# Substitutions in a minibinder against GTP pyrophosphokinase rsh

The target is GTP pyrophosphokinase rsh from Bacillota.

Target sequence: MVHKGIEFAVRAHGQQKRKGSDLLYIVHPFETALILSQAGANETLICAGLLHDTLEDTAVTYEQLQQEFGTAVADLVQSRSEDKLKTWEERKLATVNGIQNLTYEQKLLLCADKLSNMRSIAADYQMIGEKLWERFRRGRESQKWYYGAIITELAQLEELPMHQELKHLYQIVFEK

Starting minibinder sequence: MKFSFSRFTEEELKEFEEVMKYADETTRALLKAFFLFIKENKNYKSPKDAKFQKSIDYMRELLIEFFKAFR

Folding the sequences together gives this model.
Amino acid sequence: MVHKGIEFAVRAHGQQKRKGSDLLYIVHPFETALILSQAGANETLICAGLLHDTLEDTAVTYEQLQQEFGTAVADLVQSRSEDKLKTWEERKLATVNGIQNLTYEQKLLLCADKLSNMRSIAADYQMIGEKLWERFRRGRESQKWYYGAIITELAQLEELPMHQELKHLYQIVFEK
Amino acid sequence: MKFSFSRFTEEELKEFEEVMKYADETTRALLKAFFLFIKENKNYKSPKDAKFQKSIDYMRELLIEFFKAFR
Repeated sequence: MVHKGIEFAVRAHGQQKRKGSDLLYIVHPFETALILSQAGANETLICAGLLHDTLEDTAVTYEQLQQEFGTAVADLVQSRSEDKLKTWEERKLATVNGIQNLTYEQKLLLCADKLSNMRSIAADYQMIGEKLWERFRRGRESQKWYYGAIITELAQLEELPMHQELKHLYQIVFEK
Repeated sequence: MKFSFSRFTEEELKEFEEVMKYADETTRALLKAFFLFIKENKNYKSPKDAKFQKSIDYMRELLIEFFKAFR
């Protein structure tokens, strides 16, 4: 399953680039899967980590995911998809308000996803400081709110290294 | 200097082998698949190869940090 998931994700994301970077987008799903593996995630959840943006950011459909990887993977990936017809604020508020209704596995997936994003933000902060916010339409304060709210709503995970690192990097970037 | 078919040093390969001994089946499958993807991917032969190679180098570093943290 995992080998197939890697090949599928690489083909689906193709030449897409990570925001503000020369890096191919695939590095984010790769990192997410490693974070989940370090947390002891099973094959289904690790595979969902590899595929978690394919439904959102590529031509991949739920039916393709279900056929290739099964319903459990497809449902986990779907839990990370947003309604693109909504504003940024509406989408992020929906995510935050929905965290209490997520399963434990869905919370792990969300935390790993945001840790990979925060690692990228923290790396950029080290290199260019506050200039990093120029590539975000909503800027620093919106990102501070969103990541802070995620960390708070994921308190169930507070004993896990992934949550602790996410919180630590948040403090470095936003609370100086 | 770098071997023409490998992105990992001999020391790094030894670390990979040690991790593989103690990792569970799912982790071994993940690490093996990532290792093979990094080691043997030659699908890009255009001017875009530089961006692909930079991304492969980044993923290589993530694996190296994973190996260090695993112990």

All structures and effects on binding described here are computed predictions, and none has been measured in an experiment.

## 1. p.Ala29Leu/p.Leu62Tyr

The p.Ala29Leu/p.Leu62Tyr variant is predicted to bind worse than the starting design, which remains the baseline. Binder Ala29, in helix 2, only grazes target Val2, while binder Leu62, in helix 3, rests against target Glu31. The variant cannot be placed reliably on the target. Both side chains grow, so crowding is plausible, but neither substitution can be singled out.

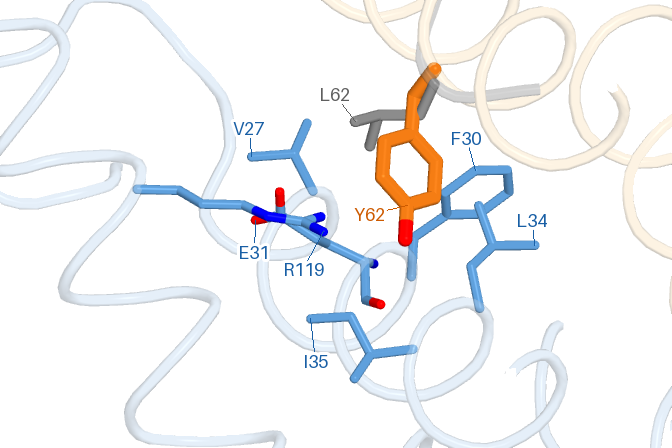
p.Leu62Tyr overlaid on the baseline pose, with the old side chain gray, the new one orange and target residues, including Glu31 and Leu34, blue. Here and below, any dashes link polar atoms that lie close in one sampled model; some don't hold up in repeat predictions, and the text doesn't count them.

## 2. p.Asn41Ile

The p.Asn41Ile substitution is expected to hurt and is dropped. Binder Asn41 lies in a loop with no persistent target contact, and the variant's binding position is uncertain. Contacts do not explain the loss, although a branched isoleucine may suit the loop's backbone less well than asparagine.

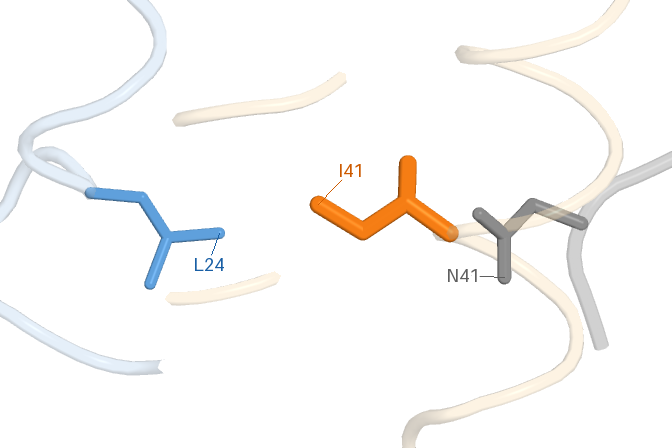
p.Asn41Ile, shown with target Leu24.

## 3. p.Leu30Arg/p.Ile38Val

With p.Leu30Arg/p.Ile38Val, the modelled interface deteriorates and the baseline stands. Binder Leu30, in helix 2, sits among target Val2, Ala33, Leu34 and Ile46, whereas binder Ile38 has no consistent partner. No dependable complex emerges for the variant. Placing a charge in this hydrophobic patch is the likelier cause, though the substitutions are not tested separately.

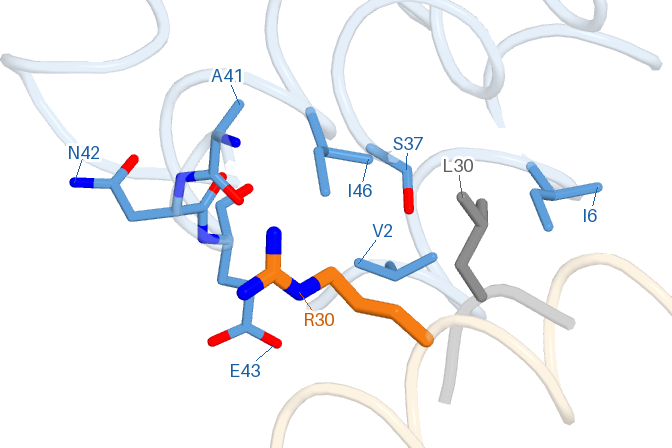
p.Leu30Arg overlaid on the baseline pose, near target Val2, Glu43 and Ile46.

## 4. p.Thr26Pro

The p.Thr26Pro variant is predicted to bind better and becomes the baseline. Binder Thr26, in helix 2, lies against target Glu43; proline keeps that contact and also reaches target Asn42. Farther along the helix, binder Phe37 gains target Ile6. Proline is often tolerated near the start of a helix, and its rigid ring may steady this end against the target.

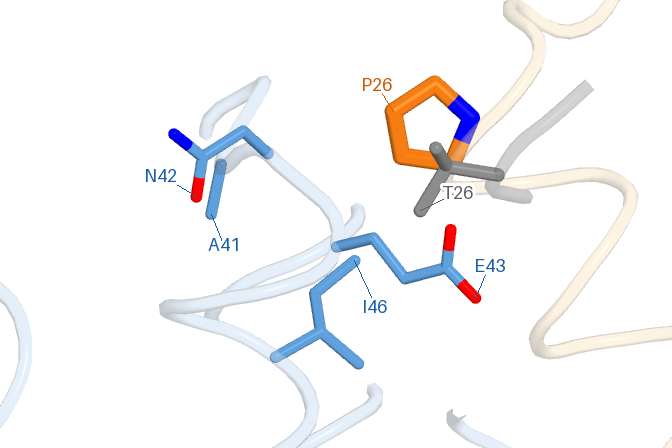
p.Thr26Pro beside target Ala41, Asn42, Glu43 and Ile46.

## 5. p.Leu62Ala

The modelled interface deteriorates sharply with p.Leu62Ala, so leucine stays. Binder Leu62 leans on target Glu31, and once it is shortened the binder has no well-defined placement. Leucine probably covers the nonpolar stem of the glutamate, which alanine's methyl group would struggle to reach.

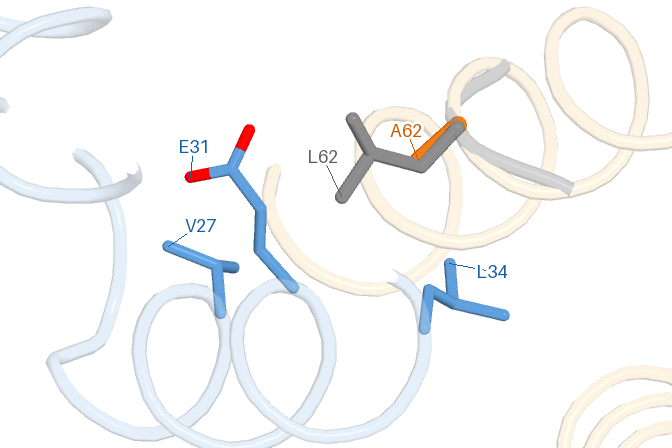
p.Leu62Ala with target Val27, Glu31 and Leu34.

## 6. p.Phe37Tyr

Binding is predicted to be worse with p.Phe37Tyr, which is not kept. Binder Phe37, in helix 2, meets target Ile6, Val10 and Phe30, of which tyrosine retains only Val10. The added hydroxyl may fit this nonpolar surface poorly. Binder Ala33 gains target Ile6, and binder Lys51 is no longer close to the positive charge of target Lys17, but these changes apparently do not compensate.

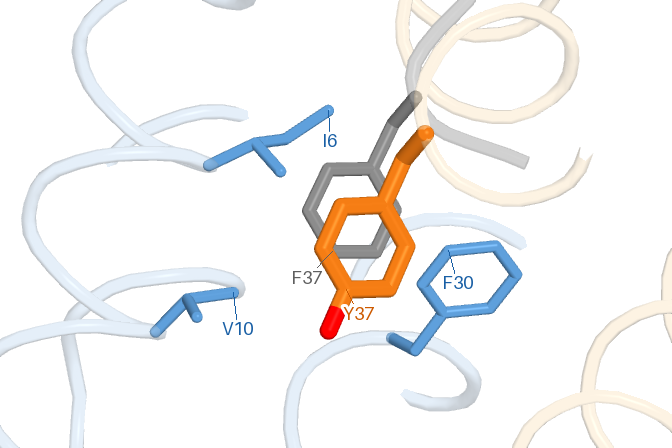
p.Phe37Tyr with target Ile6, Val10 and Phe30.

## 7. p.Phe34Met

The p.Phe34Met substitution is expected to help and joins p.Thr26Pro in the baseline. Binder Phe34, in helix 2, contacts target Ile6, Phe30, Leu34 and Leu50, while methionine keeps only Phe30 and Leu34. The contacts alone therefore do not explain the gain. A flexible, unbranched side chain may settle into this hydrophobic site with less strain than a rigid ring.

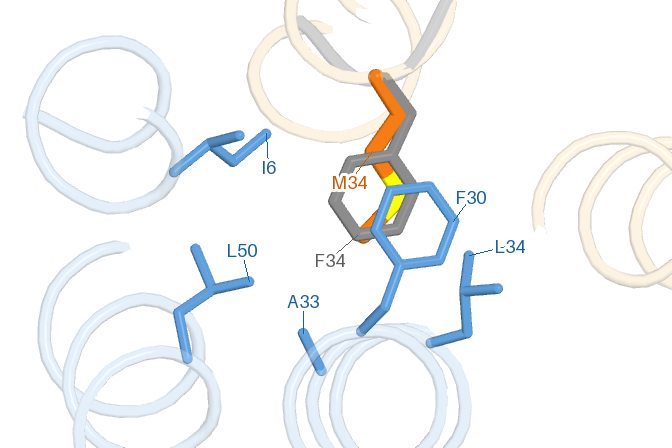
p.Phe34Met among target Ile6, Phe30, Leu34 and Leu50.

## 8. p.Met34Ser/p.Met59Trp

The p.Met34Ser/p.Met59Trp variant is predicted to bind far worse, and both methionines stay. Serine at binder position 34 holds target Phe30 but loses target Leu34. In helix 3, binder Met59 contacts target Val27 and Phe30; tryptophan trades Val27 for target Ile6 and Ile26. Binder Phe66 also gains target Ser37. A small polar residue may underfill the hydrophobic site, or the bulky indole may crowd it, and this variant cannot distinguish the two.

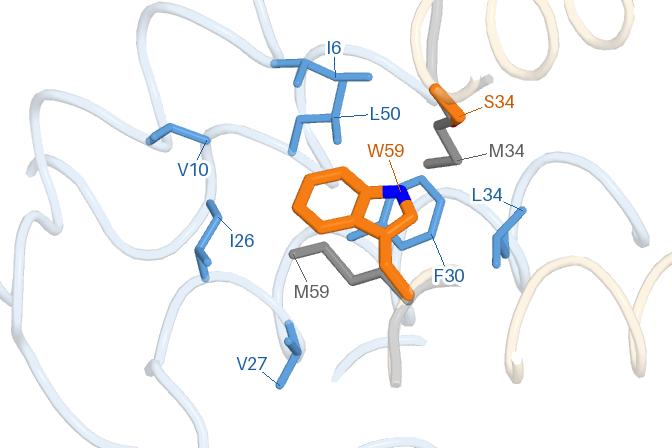
p.Met34Ser/p.Met59Trp with target Ile6, Ile26, Val27, Phe30 and Leu34.

## 9. p.Phe37Tyr

On the baseline carrying binder Met34, p.Phe37Tyr leaves predicted binding about the same and is not adopted. Here phenylalanine contacts target Ile6 and Val10, and tyrosine keeps both while adding target Phe30. Binder Phe66 gains target Ser37. The contrast with variant 6 suggests that the neighbouring methionine leaves room for the hydroxyl, although accommodating it brings no clear benefit.

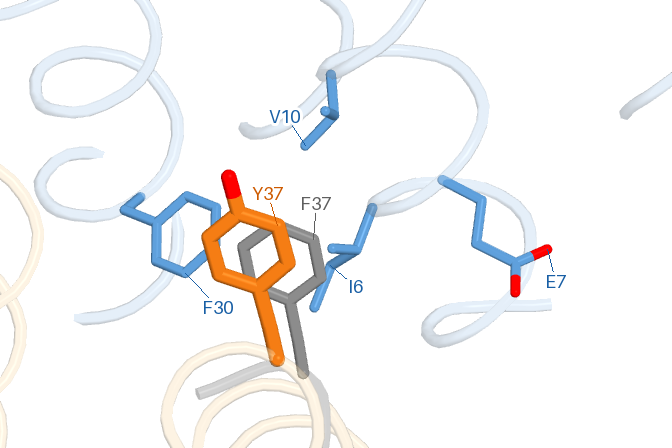
p.Phe37Tyr near target Ile6, Glu7, Val10 and Phe30.

## 10. p.Ser55Asn

The p.Ser55Asn substitution is expected to hurt severely and is discarded. Binder Ser55, in helix 3, sits against target Leu24 and forms a hydrogen bond to its backbone. Asparagine touches target Leu24 and Val27 but lacks that bond. Its longer amide probably cannot reproduce the geometry of the short hydroxyl, so polarity alone seems insufficient.

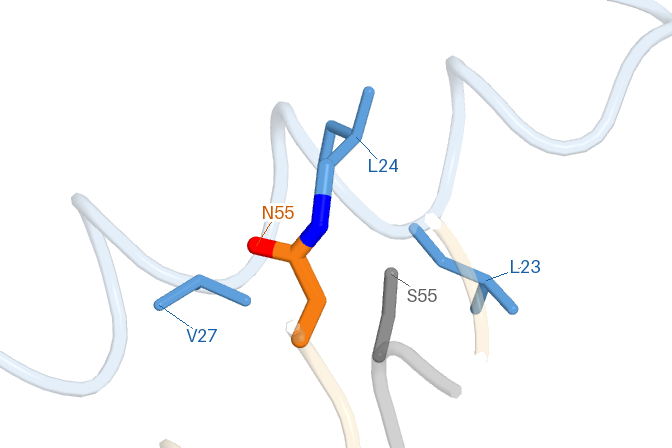
p.Ser55Asn beside target Leu23, Leu24 and Val27.

## 11. p.Ser55Phe

With p.Ser55Phe, the design is predicted to bind far worse, and serine is retained. The variant yields no trustworthy arrangement of the complex. A phenyl ring cannot replace serine's hydrogen bond to the backbone of target Leu24 and is probably too large for so close an approach.

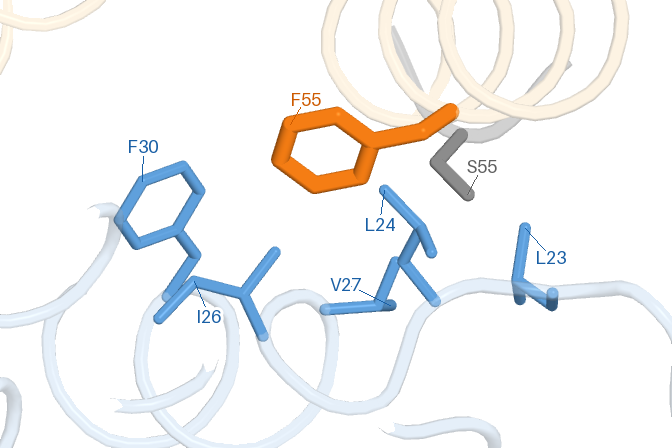
p.Ser55Phe with target Leu23, Leu24, Ile26, Val27 and Phe30.

## 12. p.Met34Val

The modelled interface deteriorates greatly with p.Met34Val, leaving the baseline unchanged. Binder Met34 reaches target Phe30 and Leu34, whereas valine merely brushes target Ile6, which binder Ala33 now also contacts. Valine is hydrophobic but short, and its branching is less favorable in a helix. Together with variant 8, this suggests that position 34 needs reach as well as nonpolar character.

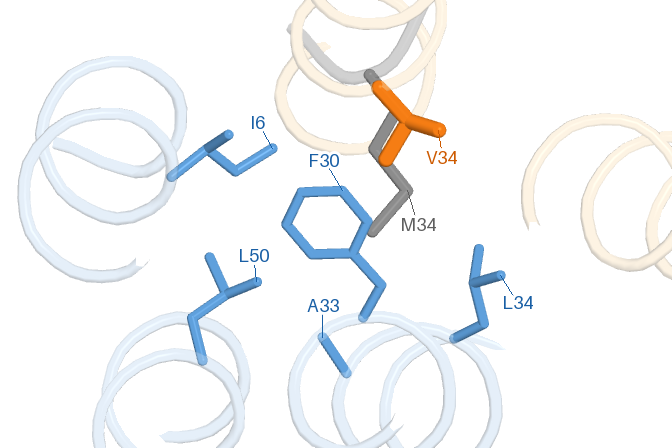
p.Met34Val with target Ile6, Phe30 and Leu34.

## 13. p.Glu17Tyr/p.Phe52Ile

With p.Glu17Tyr/p.Phe52Ile, the modelled interface improves, and both substitutions enter the baseline. Binder position 17, in helix 1, has no stable target contact before or after. In helix 3, binder Phe52 rests on target Leu24, while isoleucine only skims target Gln15 and Leu24. The new contacts arise elsewhere: binder Met59 adds target Ile26, and binder Phe66 adds target Ser37. Helix 3 may seat more closely, but neither substitution can be credited alone.

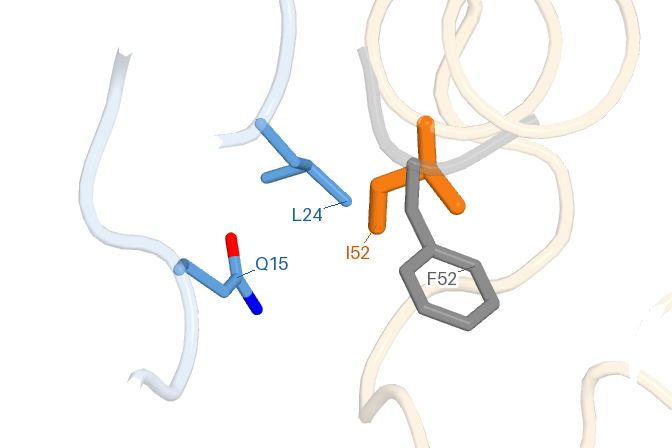
p.Phe52Ile beside target Gln15 and Leu24.

## 14. p.Ile64Val

The p.Ile64Val substitution is expected to make little difference and is not carried forward. Neither side chain engages the target from this helix 3 position, which may explain the tolerance. Binder Asn43 loses its contact with target Val10 at no evident cost.

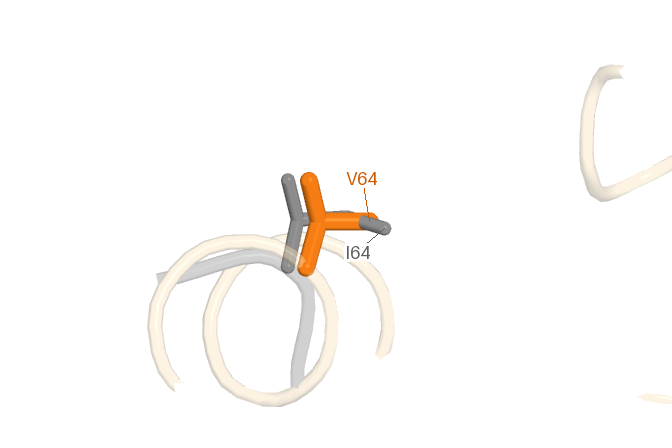
p.Ile64Val, with no target residue near enough to be drawn.

## 15. p.Lys51Val

The p.Lys51Val variant is predicted to bind worse, so lysine stays. Binder Lys51, in helix 3, makes glancing contact with target Lys17 and Asp22. Valine presses against both and against target Leu23 and Leu24, while binder Asn43 loses target Val10. The extra packing does not explain the decline; possibly valine shields charged target residues from water without offering them a polar partner.

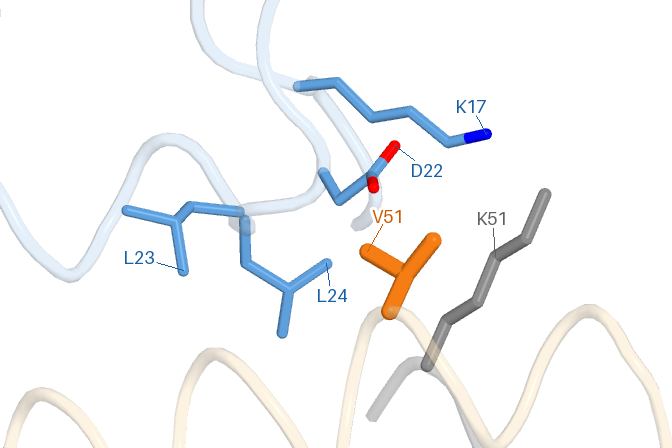
p.Lys51Val near target Lys17, Asp22, Leu23 and Leu24.

## 16. p.Phe37Tyr

On the baseline that now includes binder Tyr17 and Ile52, p.Phe37Tyr is expected to hurt badly and is rejected. Phenylalanine lies against target Ile6, Val10 and Phe30, but tyrosine only grazes target Leu24 and Ile26. Contacts change along helix 2: binder Pro26 loses target Asn42, binder Ala29 gains target Val2, binder Leu30 exchanges target Ile46 for Phe30, and binder Ala33 exchanges target His3 for Ile6. Across the three backgrounds, tyrosine appears tolerated only where its ring stays on the hydrophobic patch.

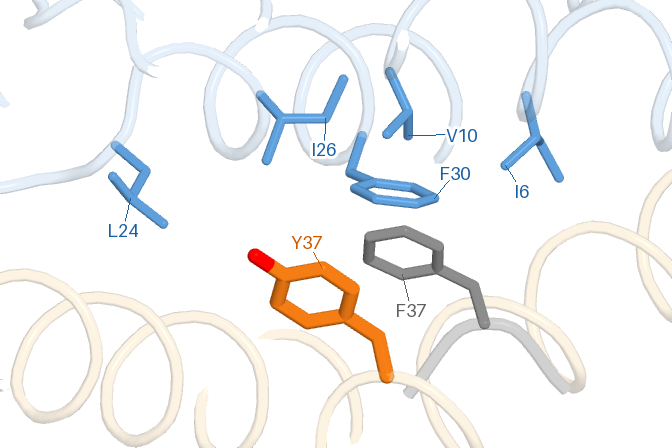
p.Phe37Tyr with target Ile6, Val10, Leu24, Ile26 and Phe30.

## 17. p.Phe66Tyr

Predicted binding is essentially unchanged by p.Phe66Tyr, and the baseline stands. Either ring at this helix 3 position contacts target Leu34, Ser37 and Gln38. Tyrosine adds a hydrogen bond to target Ser37, while binder Asn43 loses target Val10. The new bond may do little more than replace bonds to water.

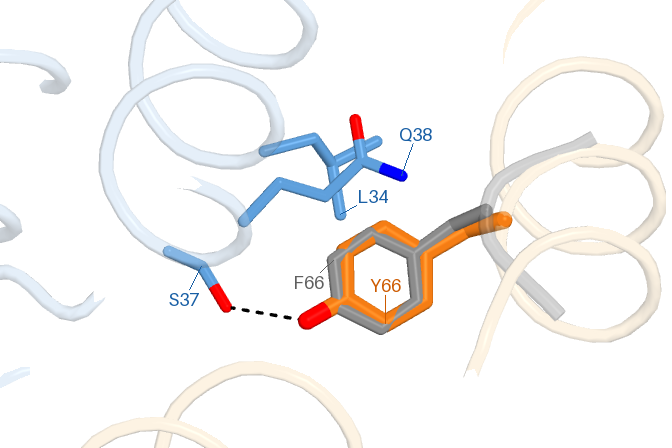
p.Phe66Tyr beside target Leu34, Ser37 and Gln38.

## 18. p.Glu65Arg

The modelled interface deteriorates with p.Glu65Arg, which is not kept. Binder Glu65, in helix 3, has no lasting target contact. Arginine forms a salt bridge with target Glu165 but also approaches the positive charge of target Arg119. The binder shifts, and its Pro26, Leu30 and Ala33 lose target Asn42, Ile46 and His3, respectively, as helix 2 makes new contacts with target Val2, Ile6 and Phe30. Repulsion and displacement may outweigh the salt bridge.

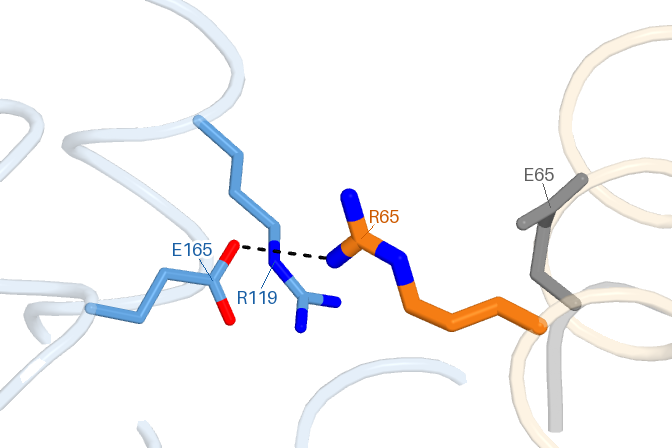
p.Glu65Arg with target Arg119 and Glu165.

## Final design and target preferences

The best design is variant 13, which carries p.Glu17Tyr/p.Thr26Pro/p.Phe34Met/p.Phe52Ile. It is predicted to bind far better than the starting design, and its interface is modelled with confidence.

Final sequence: MKFSFSRFTEEELKEFYEVMKYADEPTRALLKAMFLFIKENKNYKSPKDAKIQKSIDYMRELLIEFFKAFR

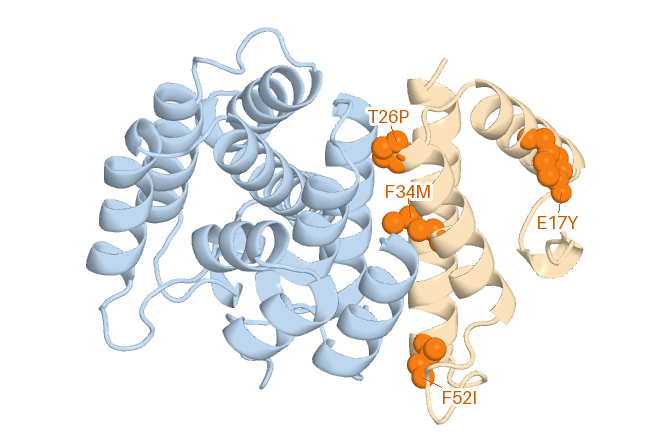
The final complex, with the target pale blue, the binder pale orange and the side chains that differ from the start as orange spheres.

The predictions favor a mostly hydrophobic face on binder helices 2 and 3, centred on target Phe30 and Leu34. On helix 2, they favor proline at 26, leucine at 30, a long, flexible methionine at 34 and phenylalanine at 37. On helix 3, they favor serine at 55, bonded to the backbone of target Leu24, and leucine at 62, and they accept phenylalanine or tyrosine at 66. Binder Tyr17 and Ile52 are supported only as a pair. Binder Thr27, hydrogen-bonded to target Ser37, and binder Tyr44, Tyr58, Met59 and Leu63 also line the interface, although none is varied alone.

The predictions disfavor short side chains at binder positions 34 and 62, larger ones at 55, tyrosine at 37, isoleucine at 41, valine at 51, arginine at 65 and, less certainly, a charge at 30. Overall, they favor preserving the hydrophobic fit and the hydrogen bond to the target backbone over adding contacts at the edge of the interface.